Editing a nanobody against a bacterial DUF5659 protein

The starting design was a nanobody of 126 residues, modelled against a bacterial DUF5659 domain-containing protein, whose sequence here may represent just one domain. Every structure and every effect on binding described below was computed, and none was measured.

Target sequence: MDKMVLDDASVVAFLSLKKLKITPQLKPDGKVNFLVEGDNITEALQELYGNVSVGALDYIKAFKGFRSSIFAMKRERDDK

Starting design: QVQLQESGGGLVQAGGSLRLSCAASGNIGNITSVGWYRQAPGKERELVASITKSGRTNYADSVKGRFTISRDNAKNTVYLQMNSLKPEDTAVYYCAALVLVVLEDDLTRVKVYFYWGQGTQVTVSS

Predicted complex (target, then binder):
């Protein structure tokens, strides 16, 4: 299966650096989870939890990008 | 809760072979991937090889063609066959299991857990 839903923004920020597609989803209870799509998701998770090295600034930028996406989603909900 | 036990490490001359074993016990049904890692003194731990539940394998460039990862589901054991060993392969080798647990009725939503073994020393003399 080449997709799964994860609820940890820090994990999916790493996955986005692995050319995996991440789609934030706003749930009815106001919480956000993340649809992850692509090849080799399991292998990317193996690397992450095995503490692979990553560029610190690259990771920070990815994580901040998800925070911006979450703000945009909540703004859209608040317009209704 | 998954327990992992490595075995098969030891001292070997360059050019020799070793086979490492990673035996899994506990709640093993949700193990999605097992990786072998190594850490030499003063160096960062690195992923050497991994195998998924579906049988897909990946290798670090430094070991391709020399190391082979495999799985015996009947024994709940993952192996790392290490051939043509070099002094540079000297390290503590660890196995680690990735566990994905499906949550609630949403079949795609998962929690991720990761478990390490204790490690086994491999020393390759020149």
């Amino acid at each position: 299966m080449d997709k799964m839903v994860l609820d940890d923004a820090s994990v999916v920020a790493f996955l986005s650096l692995k050319k995996l597609k991440i789609t934030p989803q706003l749930k009815p209870d106001g919480k956000v989870n993340f649809l992850v799509e692509g090849d080799n998701i399991t292998e990317a998770l193996q690397e992450l939890y095995g503490n692979v090295s990553v560029g610190a600034l690259d990771y920070i930028k990815a994580f901040k990008g998800f925070r911006s996406s979450i703000f945009a989603m909540k703004r859209e909900r608040d317009d209704k | 809760q998954v327990q992992l036990q490595e075995s098969g490490g030891g001292l070997v001359q360059a050019g020799g072979s070793l086979r490492l074993s990673c035996a899994a016990s506990g709640n093993i049904g949700n193990i999605t991937s097992v990786g072998w890692y190594r850490q030499a003194p003063g160096k960062e731990r690195e992923l050497v090889a991994s195998i998924t539940k579906s049988g897909r394998t990946n290798y670090a460039d430094s070991v391709k063609g020399r190391f082979t990862i495999s799985r015996d589901n009947a024994k709940n054991t993952v192996y790392l066959q290490m051939n043509s060993l070099k002094p540079e392969d000297t390290a503590v080798y660890y196995c680690a299991a990735l566990v994905l647990v499906v949550l609630e009725d949403d079949l795609t939503r998962v929690k991720v857990y990761f478990y390490w073994g204790q490690g086994t020393q491999v020393t390759v003399s020149s």

Residues are numbered sequentially along each chain, without an antibody numbering scheme. The nanobody sat across two parts of the target. One was a helical surface running from T42 to G50, covered by the binder's T32, T52, L98, V112, F114 and W116. The target's Q46 lay in the middle, hydrogen bonded to the binder's S33, Y37 and A96, while the binder's R56 reached the target's N40 and E43. The other part was a strand near the target's N-terminus, where T108 and V110 of the long CDR3 loop made backbone hydrogen bonds with the target's V5.

Each step made one edit to the binder and was compared with the working design, meaning the best design up to that point.

The first step, A96V, was predicted to be severely damaging. The backbone of this CDR3 alanine had hydrogen bonded to the target's Q46, and with valine the binder could not be placed reliably. Valine has the same backbone groups, so its two extra methyls may have crowded the approach to Q46.

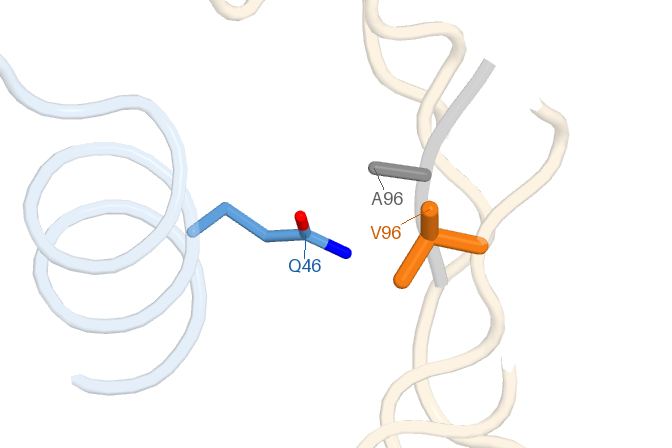
The A96V edit beside the target's Q46, with the old side chain in gray, the new one in orange and target residues in blue. Only one of the repeated predictions is pictured each time, with dashes for its possible hydrogen bonds; the text goes by what most predictions agree on, which may be fewer bonds.

With F114L, also in CDR3, predicted affinity fell sharply. The phenylalanine had lain against the target's Q46, Y49 and G50, whereas the leucine variant gave no trustworthy complex. Glycine leaves an open patch on a helix, and a flat ring probably covers it better than a shorter, branched side chain.

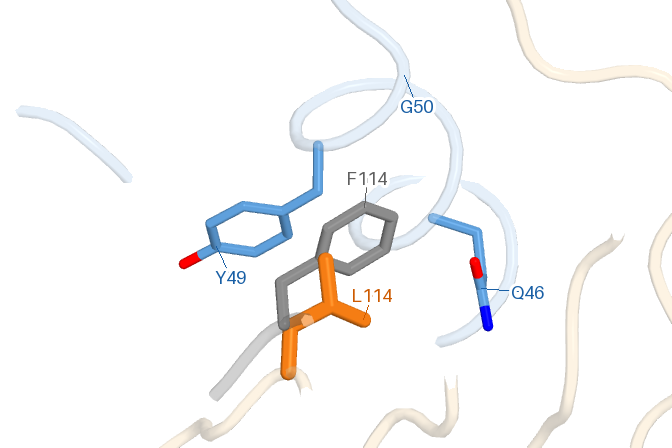
The F114L edit with the target's Q46, Y49 and G50.

R109H outperformed the working design in silico. This CDR3 arginine had touched the target's V5 and formed a salt bridge with D7, but its positive charge was also close to the target's K27. Histidine rested against both V5 and D7 and hydrogen bonded to D7. Being shorter and mostly neutral, it probably kept a useful polar contact while easing the repulsion. R109H was carried forward.

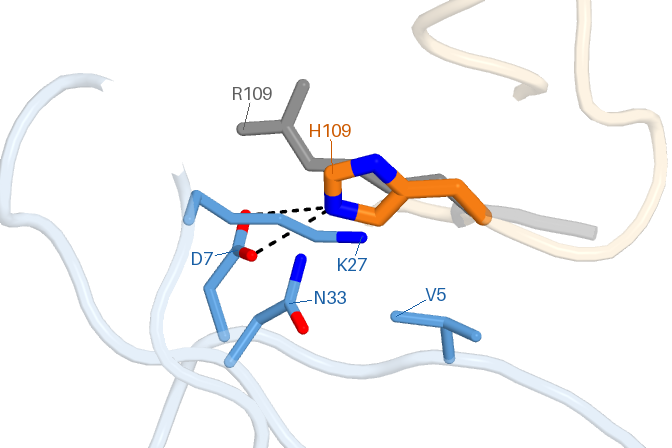
The R109H edit among the target's V5, D7, K27 and N33.

The next step, L98F, underperformed badly in silico. The CDR3 leucine had fitted against T42, L45 and Q46 on the target's helix, and no dependable binding arrangement emerged with phenylalanine. Both side chains are hydrophobic, which suggests that the ring was the wrong size or shape for the space.

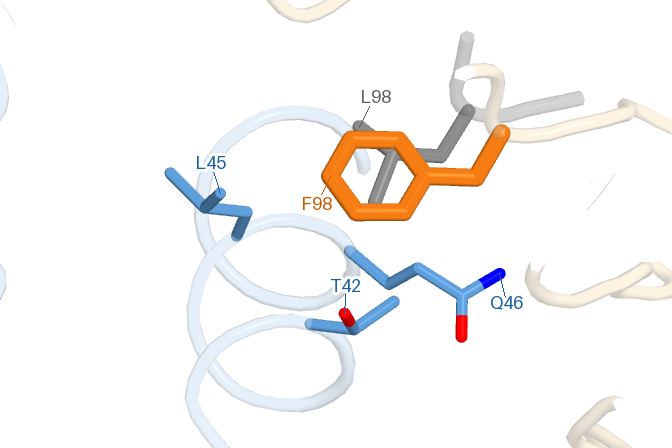
The L98F edit with the target's T42, L45 and Q46.

At the same position, L98E also brought a steep fall in predicted affinity. Leucine's contacts with the target's T42, L45 and Q46 gave way to a complex too uncertain to interpret. Glutamate is close to leucine in size, but burying its charge beside L45 would be expected to cost a good deal.

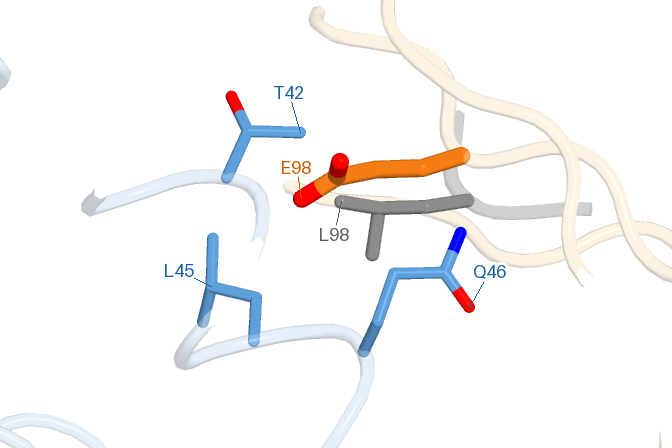
The L98E edit with the target's T42, L45 and Q46.

T108L was predicted to be advantageous. Threonine and leucine both lay against the target's K3 and both kept the backbone pairing with V5, so the contact partners alone do not explain the gain. A lysine has a long hydrocarbon stem beneath its charged tip, and leucine may have covered that stem more fully. T108L joined R109H in the working design.

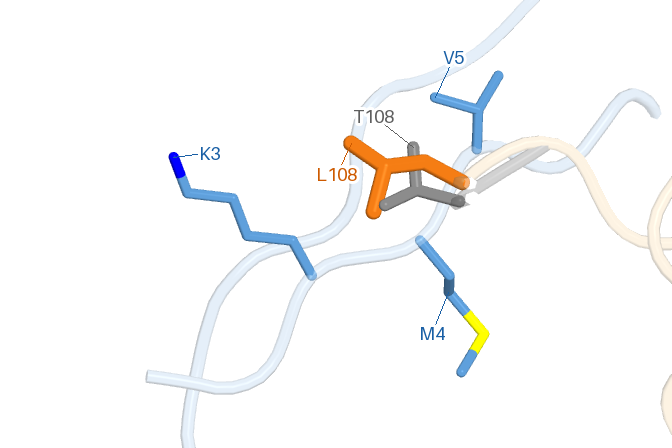
The T108L edit alongside the target's K3, M4 and V5.

Predicted affinity fell with F114M. Methionine still reached the target's Q46 and Y49 but missed G50. Elsewhere the binder's V112 gained contact with the target's L45, while its A96 lost the hydrogen bond to Q46. A long, flexible side chain seemed to replace only part of the ring, though it fared better than leucine had.

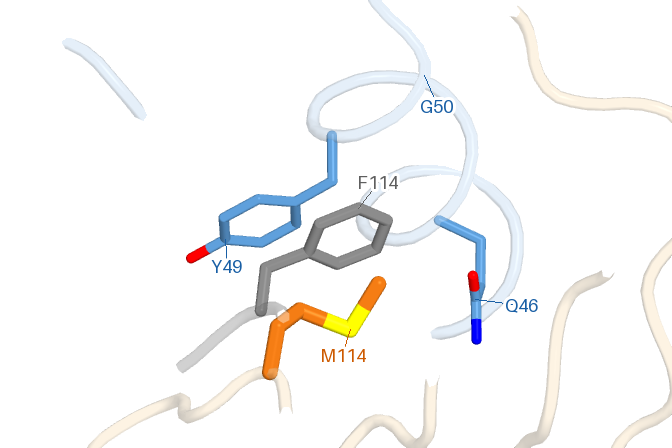
The F114M edit with the target's Q46, Y49 and G50.

G35Q, in CDR1, underperformed the working design in silico. Glycine had only grazed the target's Q46, and glutamine made fuller contact with it. However, the binder lost hydrogen bonds from Y37 and A96 to Q46, along with the contact between its T32 and the target's T42. The added side chain probably took up room that Q46 needed to meet its partners.

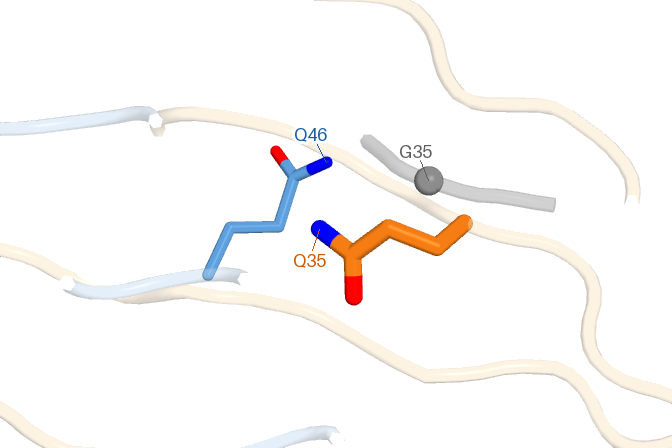
The G35Q edit beside the target's Q46.

T32N was predicted to be tolerated, with essentially no change. This CDR1 threonine had rested against the target's T42, and asparagine hydrogen bonded to it instead. The binder's L100 meanwhile lost contact with the target's M4, so the gains and losses may have cancelled. The working design kept its threonine.

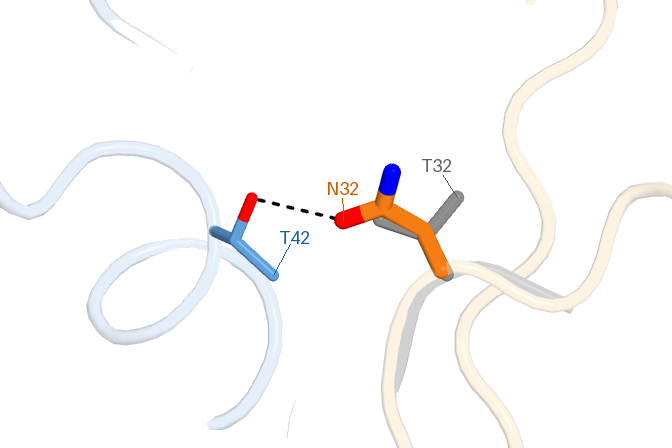
The T32N edit beside the target's T42.

The step to L103R, in CDR3, lowered predicted affinity. Leucine had scarcely reached the target's D7, while arginine formed a salt bridge with it, so the contacts do not account for the loss. One possibility is that an exposed ion pair repaid too little of the cost of shedding water and holding a long side chain still.

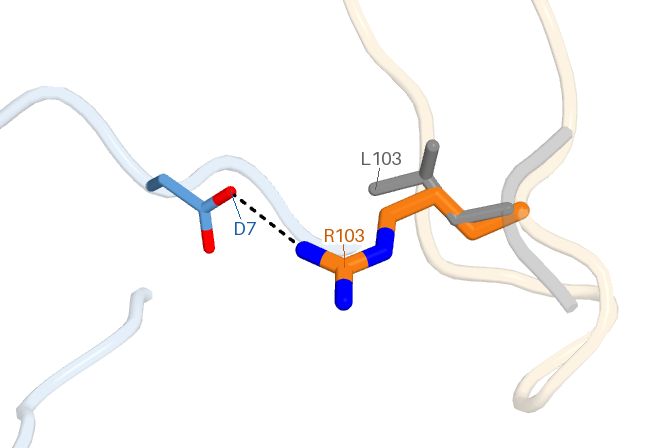
The L103R edit beside the target's D7.

F114S was predicted to be highly damaging. Of the ring's three partners on the target, Q46, Y49 and G50, serine retained only Y49. The binder's L47 and L98 picked up contacts with Q46, and L98 also met Y49, but L98 left T42 and A96 lost its hydrogen bond to Q46. The interface appeared to rearrange around the gap without making up for it.

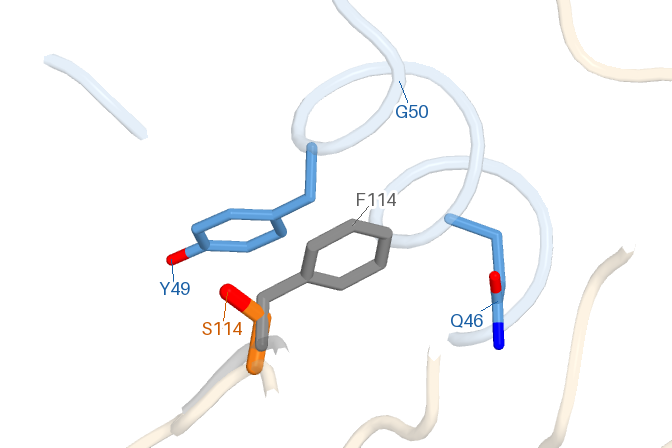
The F114S edit with the target's Q46, Y49 and G50.

L108A underperformed in silico. Alanine preserved the backbone pairing with the target's V5 but lost leucine's contact with K3. Because the pairing survived, this step supported the idea that the side chain made a contribution of its own by covering the lysine stem.

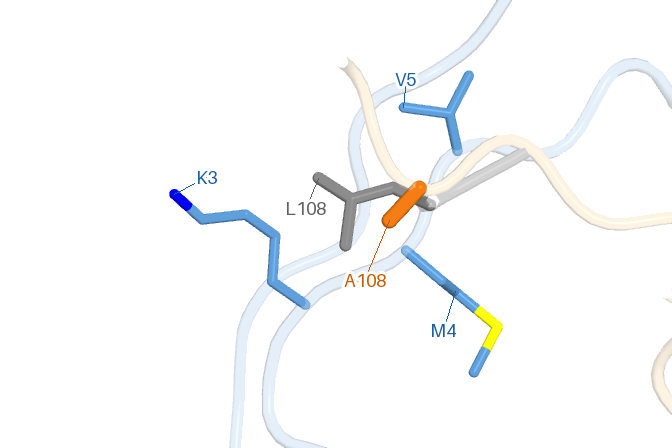
The L108A edit alongside the target's K3, M4 and V5.

With D106F, predicted affinity dropped. The CDR3 aspartate had only brushed the target's V5, and phenylalanine found no consistent partner on the target. The contacts say little about the cause, although an exposed ring might suit this part of the loop less well than a small, charged residue.

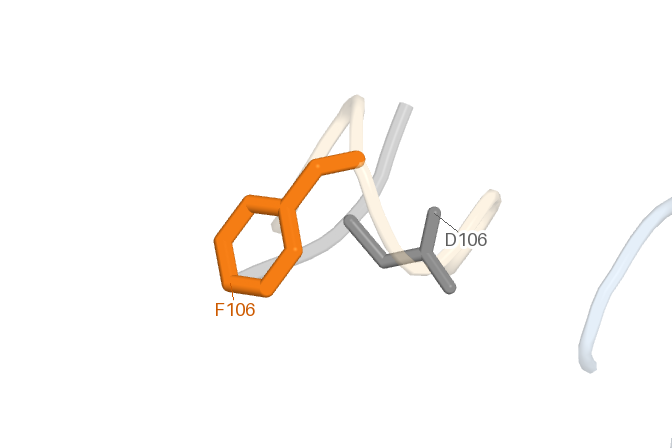
The D106F edit, with the old binder laid onto the new pose and no target residue close enough to be drawn.

F114T caused a large loss of predicted affinity. Like serine, threonine touched the target's Y49 but neither Q46 nor G50. The binder's S33, R45 and L98 made new contacts with the helix, yet A96 lost its bond to Q46 and W116 came away from G50. The ring may therefore have helped to seat its neighbours as well as covering the helix itself.

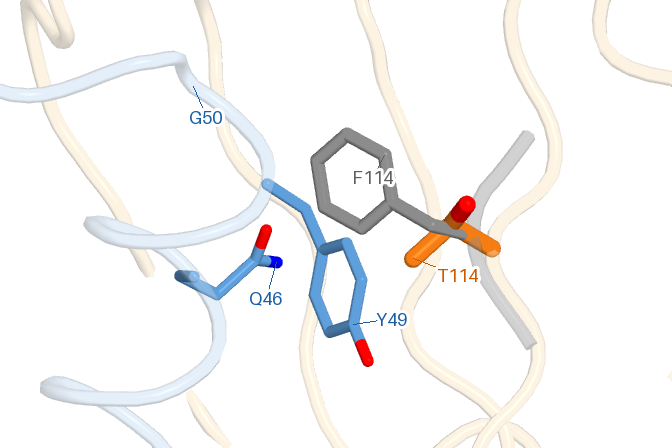
The F114T edit with the target's Q46, Y49 and G50.

L108E was predicted to be damaging. Glutamate kept both the contact with the target's K3 and the backbone pairing with V5, and it added a salt bridge to K3. Despite the complementary charges, it ranked below leucine. Taken with threonine and alanine, this suggested that a sizeable nonpolar surface mattered more here than pairing with the lysine's tip.

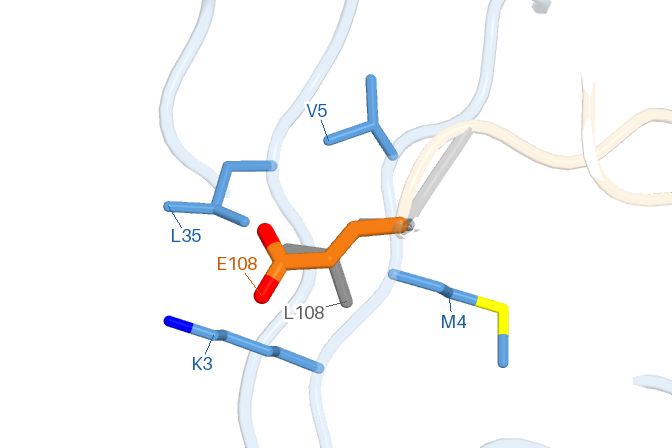
The L108E edit with the target's K3, M4, V5 and L35.

V112T, in CDR3, underperformed the working design in silico. Threonine has nearly the shape of valine, and it stayed against the target's Y49 while adding a hydrogen bond to it. The binder's S33 gained a backbone bond to the target's Q46 and its L98 reached Y49, but A96 lost its bond to Q46. A hydroxyl may have been a poor trade for a methyl in these largely nonpolar surroundings.

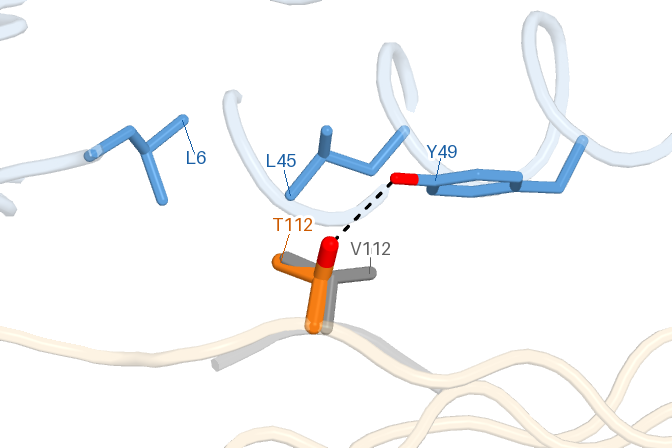
The V112T edit with the target's L6, L45 and Y49.

L98F was then tried on the working design that included T108L, and it was again predicted to be severely damaging. Leucine had been lying against the target's T42 and L45, and phenylalanine once more left the binder without a reliable placement. The edit at the strand had evidently not made the ring acceptable at the helix.

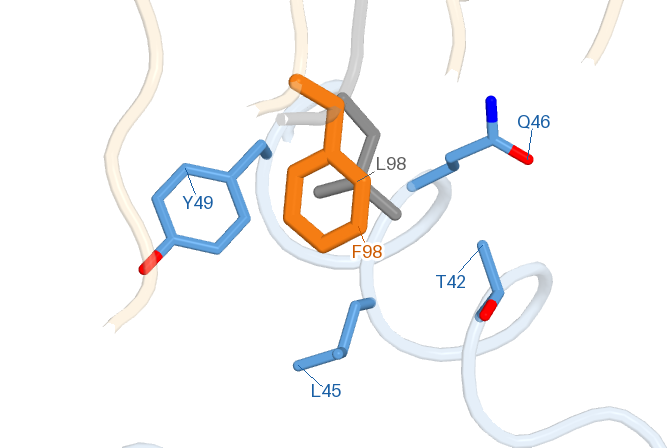
The L98F edit with the target's T42, L45, Q46 and Y49.

Predicted affinity fell steeply with H109G. Histidine's contacts with the target's V5 and D7, including the hydrogen bond, shrank to a faint touch on V5. Glycine avoids repulsion from the target's K27 too, so histidine's value probably also lay in the contacts it made. Glycine may additionally have loosened the backbone between the two residues that paired with V5.

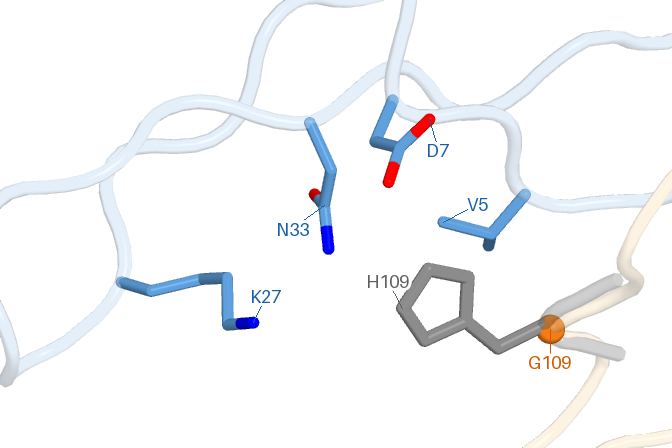
The H109G edit among the target's V5, D7, K27 and N33.

L98Y underperformed by a wide margin in silico. Where leucine had met the target's T42 and L45, tyrosine yielded no credible complex. Along with phenylalanine and glutamate, it pointed to a snug, nonpolar site with little allowance for a ring or a charge.

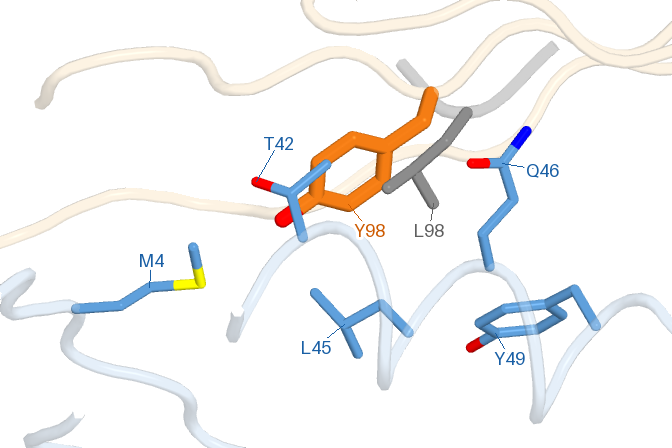
The L98Y edit with the target's M4, T42, L45, Q46 and Y49.

The best design overall carried R109H and T108L. It far outperformed the starting design in silico, although its modelled interface was only moderately confident.

Final design: QVQLQESGGGLVQAGGSLRLSCAASGNIGNITSVGWYRQAPGKERELVASITKSGRTNYADSVKGRFTISRDNAKNTVYLQMNSLKPEDTAVYYCAALVLVVLEDDLLHVKVYFYWGQGTQVTVSS

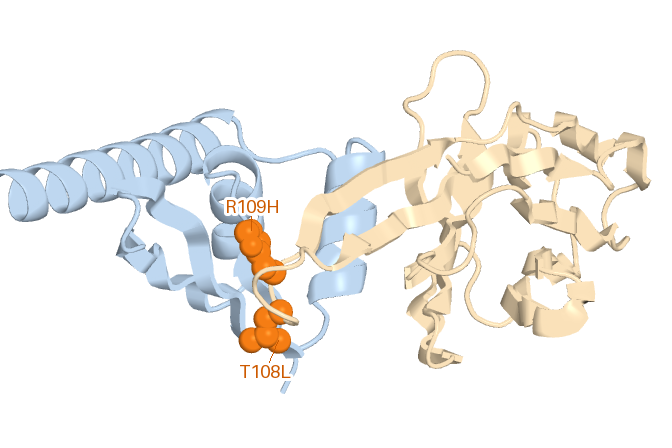
The whole final complex, with the target in pale blue, the binder in pale orange and the side chains that differ from the start as orange spheres.

On the target's helix, the predictions favor close fit and the original side chains: an aromatic ring at binder position 114 over Q46, Y49 and G50, leucine at 98 against T42 and L45, and a nonpolar valine at 112 beside Y49. They favor keeping the binder's G35 and A96 small, probably to leave the target's Q46 room for its hydrogen bonds to S33, Y37 and A96. Position 32 accepted either threonine or asparagine.

Along the target's strand, the predictions favor backbone pairing from binder positions 108 and 110 to V5, with a substantial hydrophobic side chain at 108 against K3. At 109 they favor histidine, which reached the target's V5 and D7 without bringing arginine's charge near K27. They argue against shrinking 108, 109 or 114, putting a ring or a negative charge at 98, and exposing a ring at 106. They also give little reason to add polar contacts for their own sake, since new salt bridges at 103 and 108 and a new hydrogen bond at 112 each came with lower predicted affinity.